# Fitting a nanobody to a Gp49 family protein

How do you cover an oily patch surrounded by charge? This mostly helical site on a Gp49 family protein from Pseudomonadota mixes hydrophobic side chains, which favour burial, with acids and arginines, which are costly to strip of water.

The target: MLNDQAVEQEIQEKGLTAPRVTVDHIFSMMNRVSFFFSQPAGTTSTFCHAYLDQKFYLATGHSACVSPENFDAELGRTIAERNVREQVSKRLWELEGYRLYAQLNGEKPIT

The starting nanobody: EVQLVESGGGLVQAGGSLRLSCVASGIGASLDIAAWYRQPPGNERDWVATILNDRTDYADSVKGRFTVSRDNAKNTLYLQMNSLEPEDTATYYCWDYLNNIWGQGTLVTVSS

The predicted pose of the binder on its target:
């Protein structure tokens, strides 16, 4: 015979399984992201573009030097990539949060 | 240049505890988005735990036994491992997602 504490624990455990966007889910998506660099000639700008599954655009990171003498191609790529990685995590959380909301509220597929 | 150094591994008996540390250093070092992975002998590297800003998540095999935490003042990520089992034997790696760098790893051996 279950007591009231055992019933309450079971309710809490079942509530823990409610649909949520988890860190595990977002982290697995972050591992599907690829990065593409560009550096326009004559500038100190480096761009890093992030794509999910090599097709779906997520975000662009940018780096630049005020003084051309300080430009370093490798450092530019490092900074641009770091900037885009921060944007990717935020963007994926927003997109998957909306996707879960739409799923839970029965929104029809886009045709 | 950002570097990660893991420490705290060693030999421990089953049921025991260890705390691993991952210290990030260098300009731009941060552990805001970071993870612990482990590579058992002769096997692939497996995800263990992630900290994503203030949120954490764990592989099912370690939930309730392992806890990830971060000390921003020391730029250090921790993995508290309790109730260790022989199956937890692995080299444990820290990964900094933002800088896309790994540490050298620290070996954990759990004996029966």
């Amino acid at each position: 015979m279950l007591n009231d504490q055992a019933v309450e624990q079971e309710i809490q455990e079942k509530g823990l399984t409610a649909p949520r966007v988890t860190v595990d889910h977002i982290f697995s998506m972050m591992n599907r992201v690829s990065f593409f660099f560009s550096q326009p000639a004559g500038t100190t700008s480096t761009f890093c573009h992030a794509y999910l599954d090599q097709k779906f655009y997520l975000a662009t990171g940018h780096s630049a030097c005020v003084s051309p003498e300080n430009f370093d191609a490798e450092l530019g790529r490092t900074i641009a990539e770091r900037n885009v990685r921060e944007q990717v995590s935020k963007r994926l959380w927003e997109l998957e949060g909306y996707r879960l909301y739409a799923q839970l509220n029965g929104e029809k597929p886009i045709t | 240049e950002v570097q990660l150094v893991e420490s705290g591994g060693g030999l421990v008996q089953a049921g025991g505890s260890l705390r691993l540390s991952c210290v990030a250093s260098g300009i731009g070092a941060s552990l805001d988005i970071a993870a612990w992975y482990r590579q058992p002998p002769g096997n692939e590297r497996d995800w263990v735990a992630t900290i994503l800003n203030d949120r954490t998540d764990y592989a099912d095999s370690v939930k309730g036994r392992f806890t990830v935490s971060r000390d921003n003042a020391k730029n250090t990520l921790y993995l508290q491992m309790n109730s260790l089992e022989p199956e937890d034997t692995a080299t444990y790696y820290c990964w900094d997602y933002l800088n896309n760098i790994w540490g050298q790893g620290t070996l954990v051996t759990v004996s029966s």

Numbering is sequential along each chain, rather than by an antibody scheme. Initially, binder residues A35, Y37, W47, T50 and W95 surround target F27. The binder's CDR2 loop meets target V23, D24 and W93, while CDR3 lies against M30, R85 and E86.

Structures and binding outcomes here are computed, not measured. Each mutant is made from the running best binder and compared with it.

## 1. R55→K and N99→K

Q: Do these substitutions make the association less stable?

A: Yes, predicted stability falls. R55 rests against target V23 and W93, while N99 grazes target R82. The mutant cannot be placed reliably. Lysine may be repelled by R82, but neither substitution is isolated.

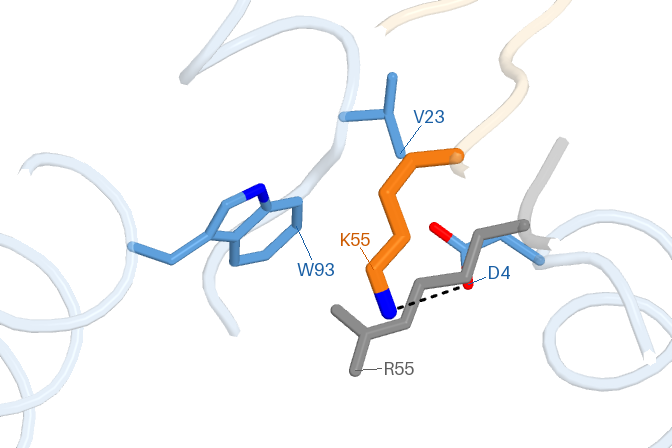
R55→K near target D4, V23 and W93, with the old side chain gray, the new orange and target residues blue. Each close-up shows one of several predicted models, with close polar atoms joined by dashes; a bond that most other predictions lack is treated as absent in the text.

## 2. T50→D and Y97→N

Q: Is this pair likely to make the binder stickier?

A: No, it is predicted to be less sticky. T50 touches target V23 and F27, and Y97 touches target M30 and R85. No dependable arrangement emerges, plausibly because a charge enters an oily patch while an aromatic ring disappears.

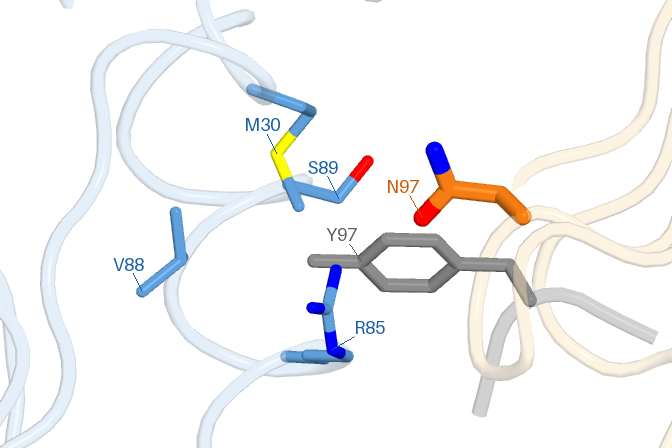
Y97→N near target M30, R85, V88 and S89.

## 3. I33→Q

Q: I33→Q would impair recognition. True?

A: True, modelled recognition suffers. I33 only brushes target M30 and S89, so contacts hardly explain why glutamine leaves the binder's placement uncertain.

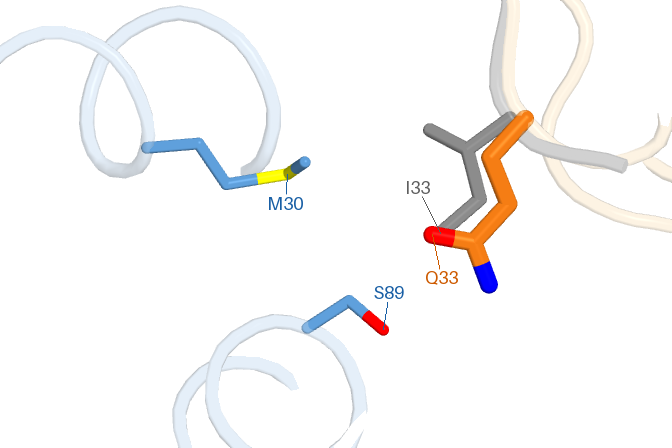
I33→Q overlaid on the earlier pose, near target M30 and S89.

## 4. L98→I

Q: Assume L98→I is introduced. Is binding predicted to drop?

A: No, it is predicted to rise. Isoleucine keeps leucine's contacts with target R85 and E86 and adds R82. Branching nearer the backbone may suit the hydrocarbon stems of these charged residues. Binder T56 also gains packing and hydrogen bonds with target D4. This becomes the running best.

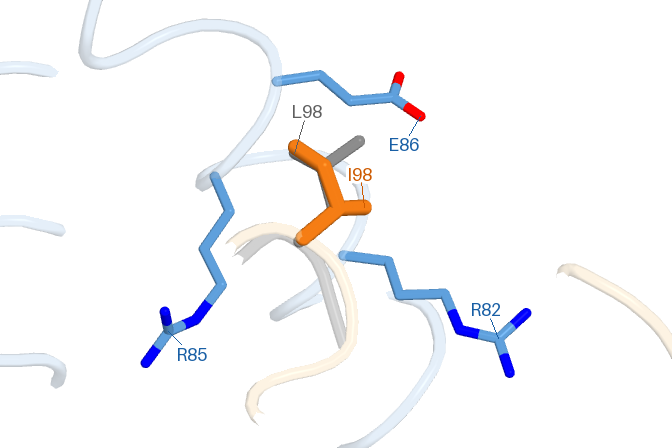
L98→I near target R82, R85 and E86.

## 5. T56→Y and D57→Y

Q: Do two tyrosines favour or disfavour binding?

A: They strongly disfavour predicted binding. T56 hydrogen-bonds to target D4, while D57 touches target V23 and bonds to the backbone of D24. Two large rings may not fit, and no convincing complex forms.

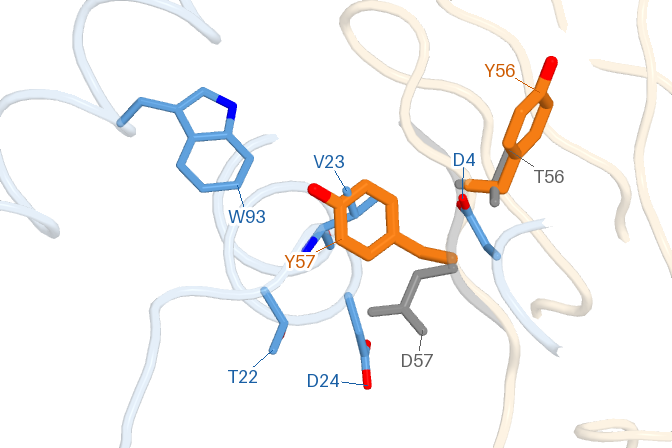
T56→Y and D57→Y overlaid on the earlier pose, near target D4, T22, V23, D24 and W93.

## 6. D57→E and Y97→F

Q: Would this mutant lose grip?

A: Yes, its predicted grip loosens greatly. F97 preserves tyrosine's contacts. The longer E57 still touches target V23 and D24 but loses the backbone hydrogen bond, and binder Y58, F66 and T67 leave target Q5. That hints at position 57 without isolating it.

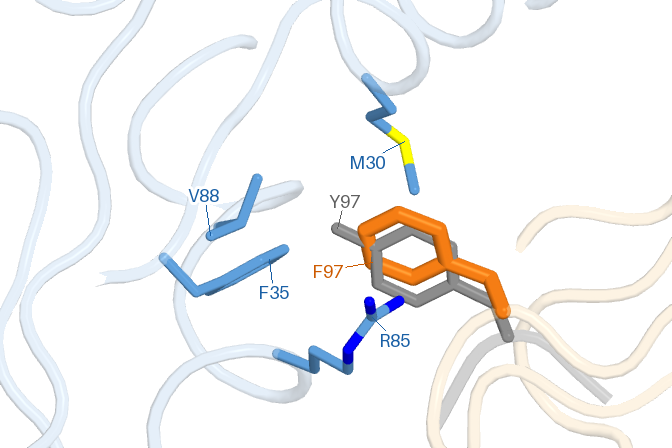
Y97→F near target M30, F35, R85 and V88.

## 7. D57→T

Q: Does D57→T make the association less stable?

A: Yes, computed stability falls sharply. The binder no longer settles reliably, suggesting that aspartate's shape or charge matters beside target V23 and D24.

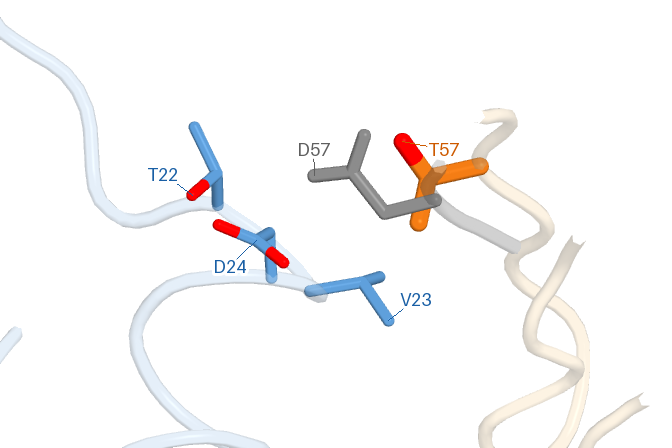
D57→T near target T22, V23 and D24.

## 8. I33→F and T56→N

Q: Are these substitutions likely to make the binder stickier?

A: No, it is expected to be far less sticky. I33 skims target M30 and S89, and T56 bonds to target D4. Their replacements cannot be placed with confidence, leaving the cause open.

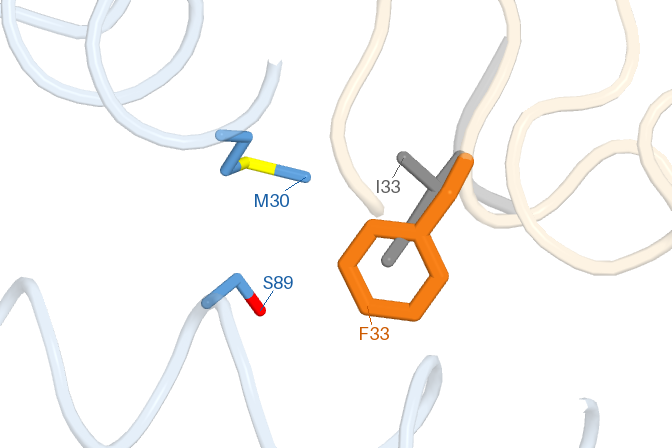
I33→F overlaid on the earlier pose, near target M30 and S89.

## 9. T50→V and T56→H

Q: This pair would impair recognition. True?

A: Not true; predicted recognition improves. Valine swaps threonine's hydroxyl for a methyl, leaving target V23 but staying against F27, which may prefer the oilier neighbour. H56 retains the hydrogen bonds to target D4. Binder L52 and N99 gain packing against target I26 and R82 respectively, while contacts with target Q5 disappear. Both substitutions carry forward, their contributions unseparated.

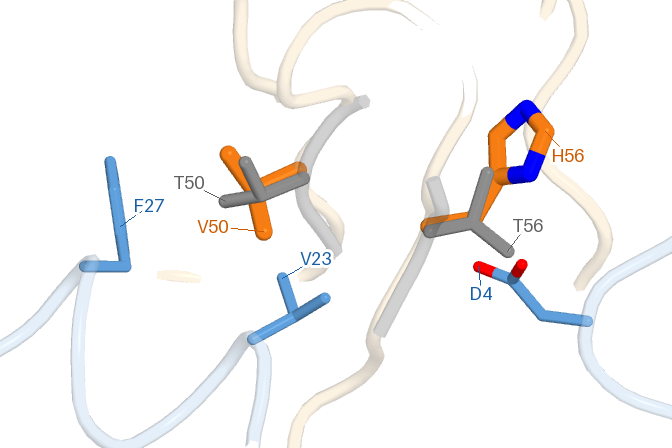
T50→V and T56→H near target D4, V23 and F27.

## 10. I98→T and N99→K

Q: Assume both are introduced. Is binding predicted to drop?

A: Yes, it is predicted to drop steeply. The smaller T98 loses target R85, and K99 replaces a hydrogen bond to target R82 with a nearby like charge. Both could hurt.

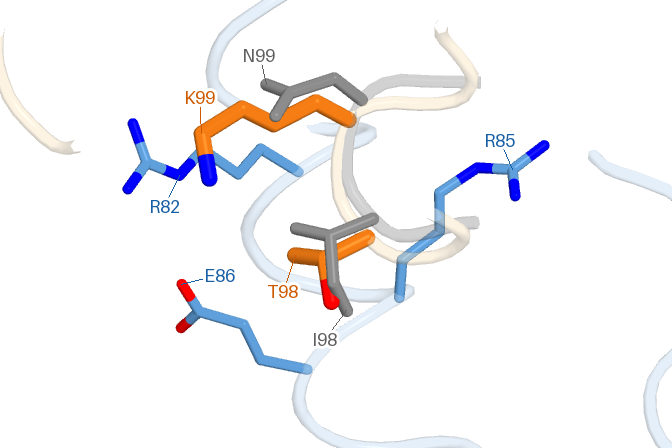
I98→T and N99→K near target R82, R85 and E86.

## 11. Y97→F and I98→L

Q: Does this combination favour or disfavour binding?

A: It disfavours modelled binding. F97 keeps tyrosine's contacts, but binder positions 98 and 99 both lose packing against target R82. This fits mutant 4 in reverse, though the missing hydroxyl may also matter.

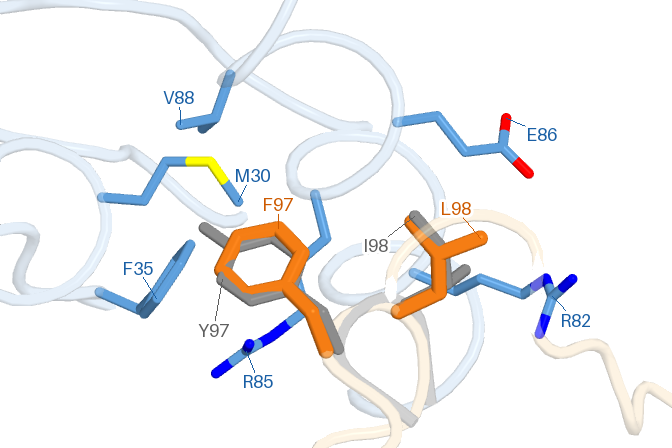
Y97→F and I98→L near target M30, F35, R82, R85, E86 and V88.

## 12. I98→N

Q: Would the I98→N mutant lose grip?

A: Yes, its computed grip is much looser. Asparagine keeps target E86 but loses R82 and R85, probably for lack of hydrophobic bulk. Binder H56 also loses a hydrogen bond to target D4.

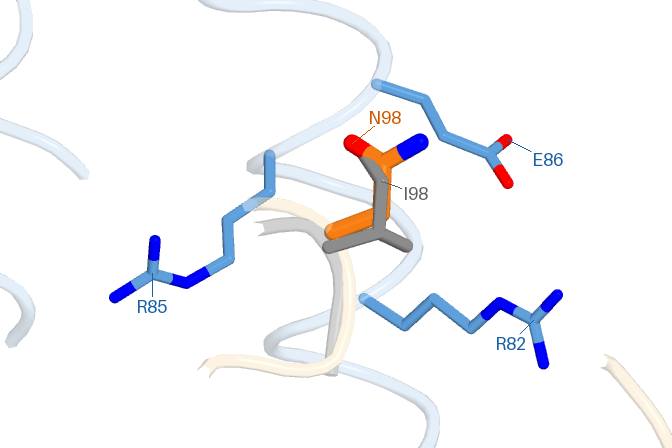
I98→N near target R82, R85 and E86.

## 13. N99→W

Q: Does N99→W make the association less stable?

A: Yes, predicted stability declines. Tryptophan leans on target R82 without asparagine's hydrogen bond, and binder H56 loses one to target D4. The ring apparently fails to repay those losses.

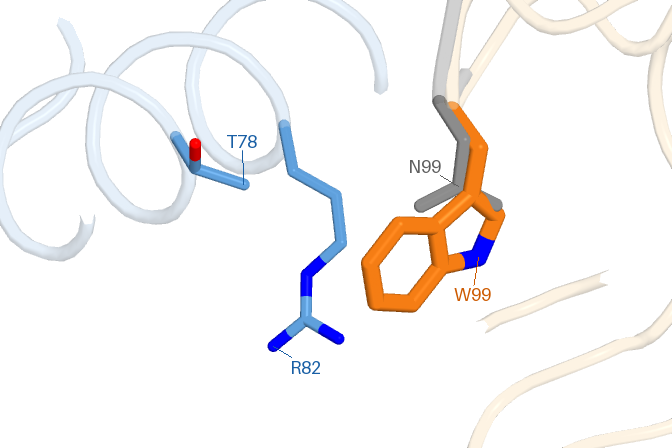
N99→W near target T78 and R82.

## 14. H56→S

Q: Is H56→S likely to make the binder stickier?

A: No, predicted binding is about unchanged. Serine gives up the contacts with target D4 and merely grazes V23, suggesting those hydrogen bonds are dispensable. The running best keeps H56.

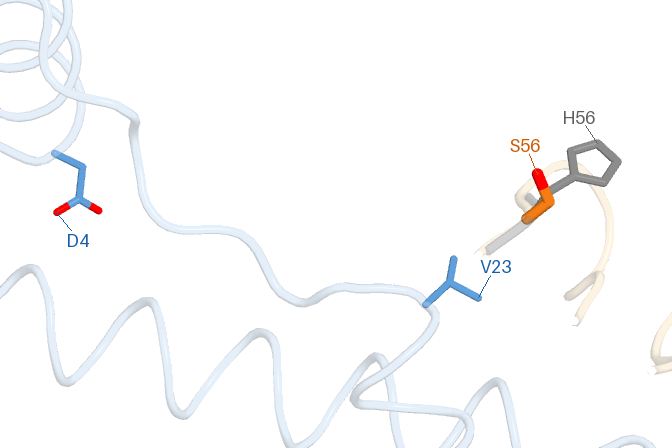
H56→S near target D4 and V23.

## 15. G28→D and Y97→R

Q: These substitutions would impair recognition. True?

A: True, predicted recognition is badly impaired. G28 just reaches target R82, while Y97 lies against target M30 and R85. No trustworthy arrangement emerges. Arginine may repel R85, or losing glycine may strain CDR1.

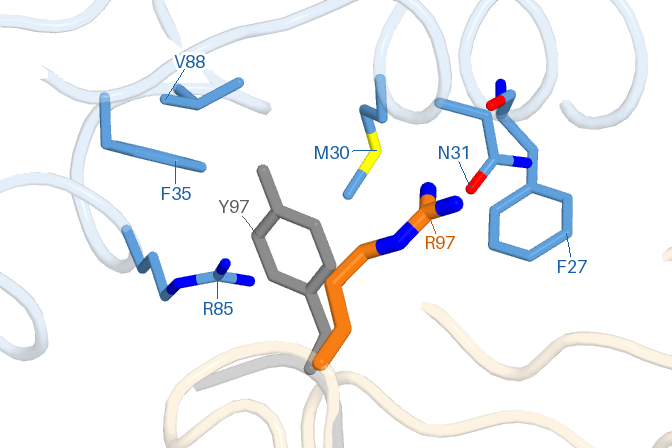
Y97→R overlaid on the earlier pose, near target F27, M30, N31, F35, R85 and V88.

## 16. Y58→V and N99→W

Q: Assume both are introduced. Is binding predicted to drop?

A: No, it is predicted to rise. W99 trades asparagine's hydrogen bond to target R82 for packing across T78, I79 and R82. The gain comes despite binder H56 losing a hydrogen bond to target D4, and binder D57 leaving target D24.

Neither residue at position 58 touches the target consistently, yet Y58→V is all that separates this from mutant 13. It may act indirectly, changing how the binder sits. Both substitutions carry forward.

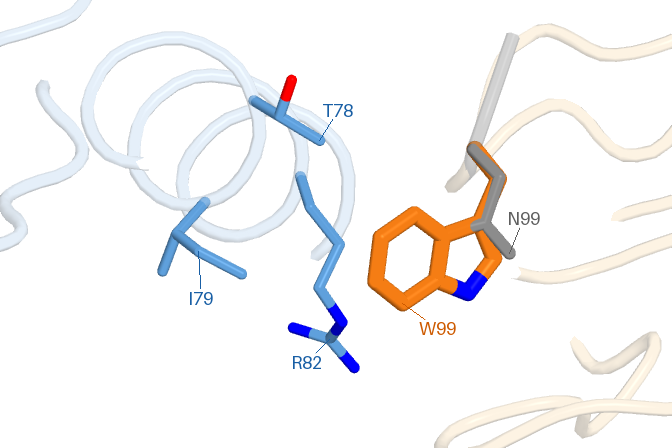
N99→W near target T78, I79 and R82.

## 17. I98→N alongside W99

Q: Would I98→N loosen the grip in this background?

A: Yes, the modelled grip loosens greatly. Asparagine again loses target R82 and R85, keeping only E86. New packing between binder H56 and target D4 evidently cannot compensate.

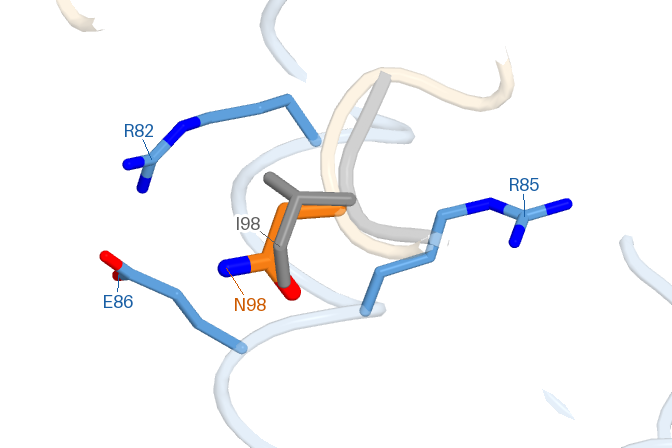
I98→N near target R82, R85 and E86.

## What this target wants

Mutant 16 is the overall best, carrying T50→V, T56→H, Y58→V, L98→I and N99→W. Its interface is confidently modelled, and its predicted binding is far better than the starting design's.

The final nanobody: EVQLVESGGGLVQAGGSLRLSCVASGIGASLDIAAWYRQPPGNERDWVAVILNDRHDVADSVKGRFTVSRDNAKNTLYLQMNSLEPEDTATYYCWDYIWNIWGQGTLVTVSS

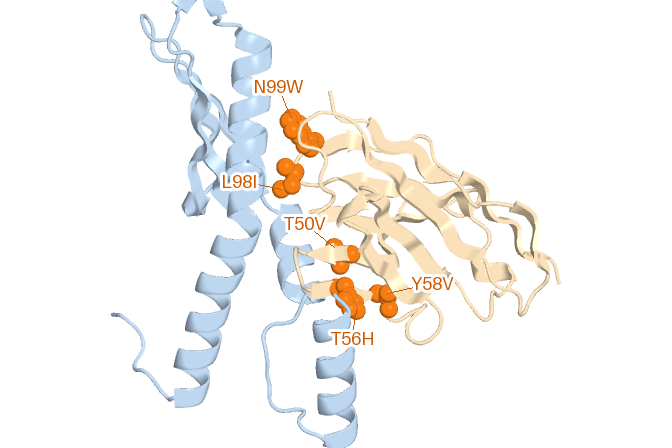
The final complex, with the target pale blue, the binder pale orange and substituted side chains as orange spheres.

The predictions favour a hydrophobic cradle for target F27, built from binder Y37, W47, V50 and W95. Nearby, binder L52 covers target V23, I26 and M30, and binder R55 meets target V23 and W93.

In CDR3, they favour isoleucine at 98, spanning target R82, R85 and E86. Tyrosine stays at 97, against target M30 and R85, although its replacements are only tested in pairs. Tryptophan at 99 extends the interface to target T78 and I79, but is favoured only together with V58.

Binder position 56 tolerates histidine or serine, whereas D57 and I33 are best retained, even though their final contacts do not fully explain why. The predictions argue against polar residues at 98 and, more tentatively because the evidence comes from paired substitutions, against an acid at 50 or positive charges at 97 and 99 facing the target's arginines.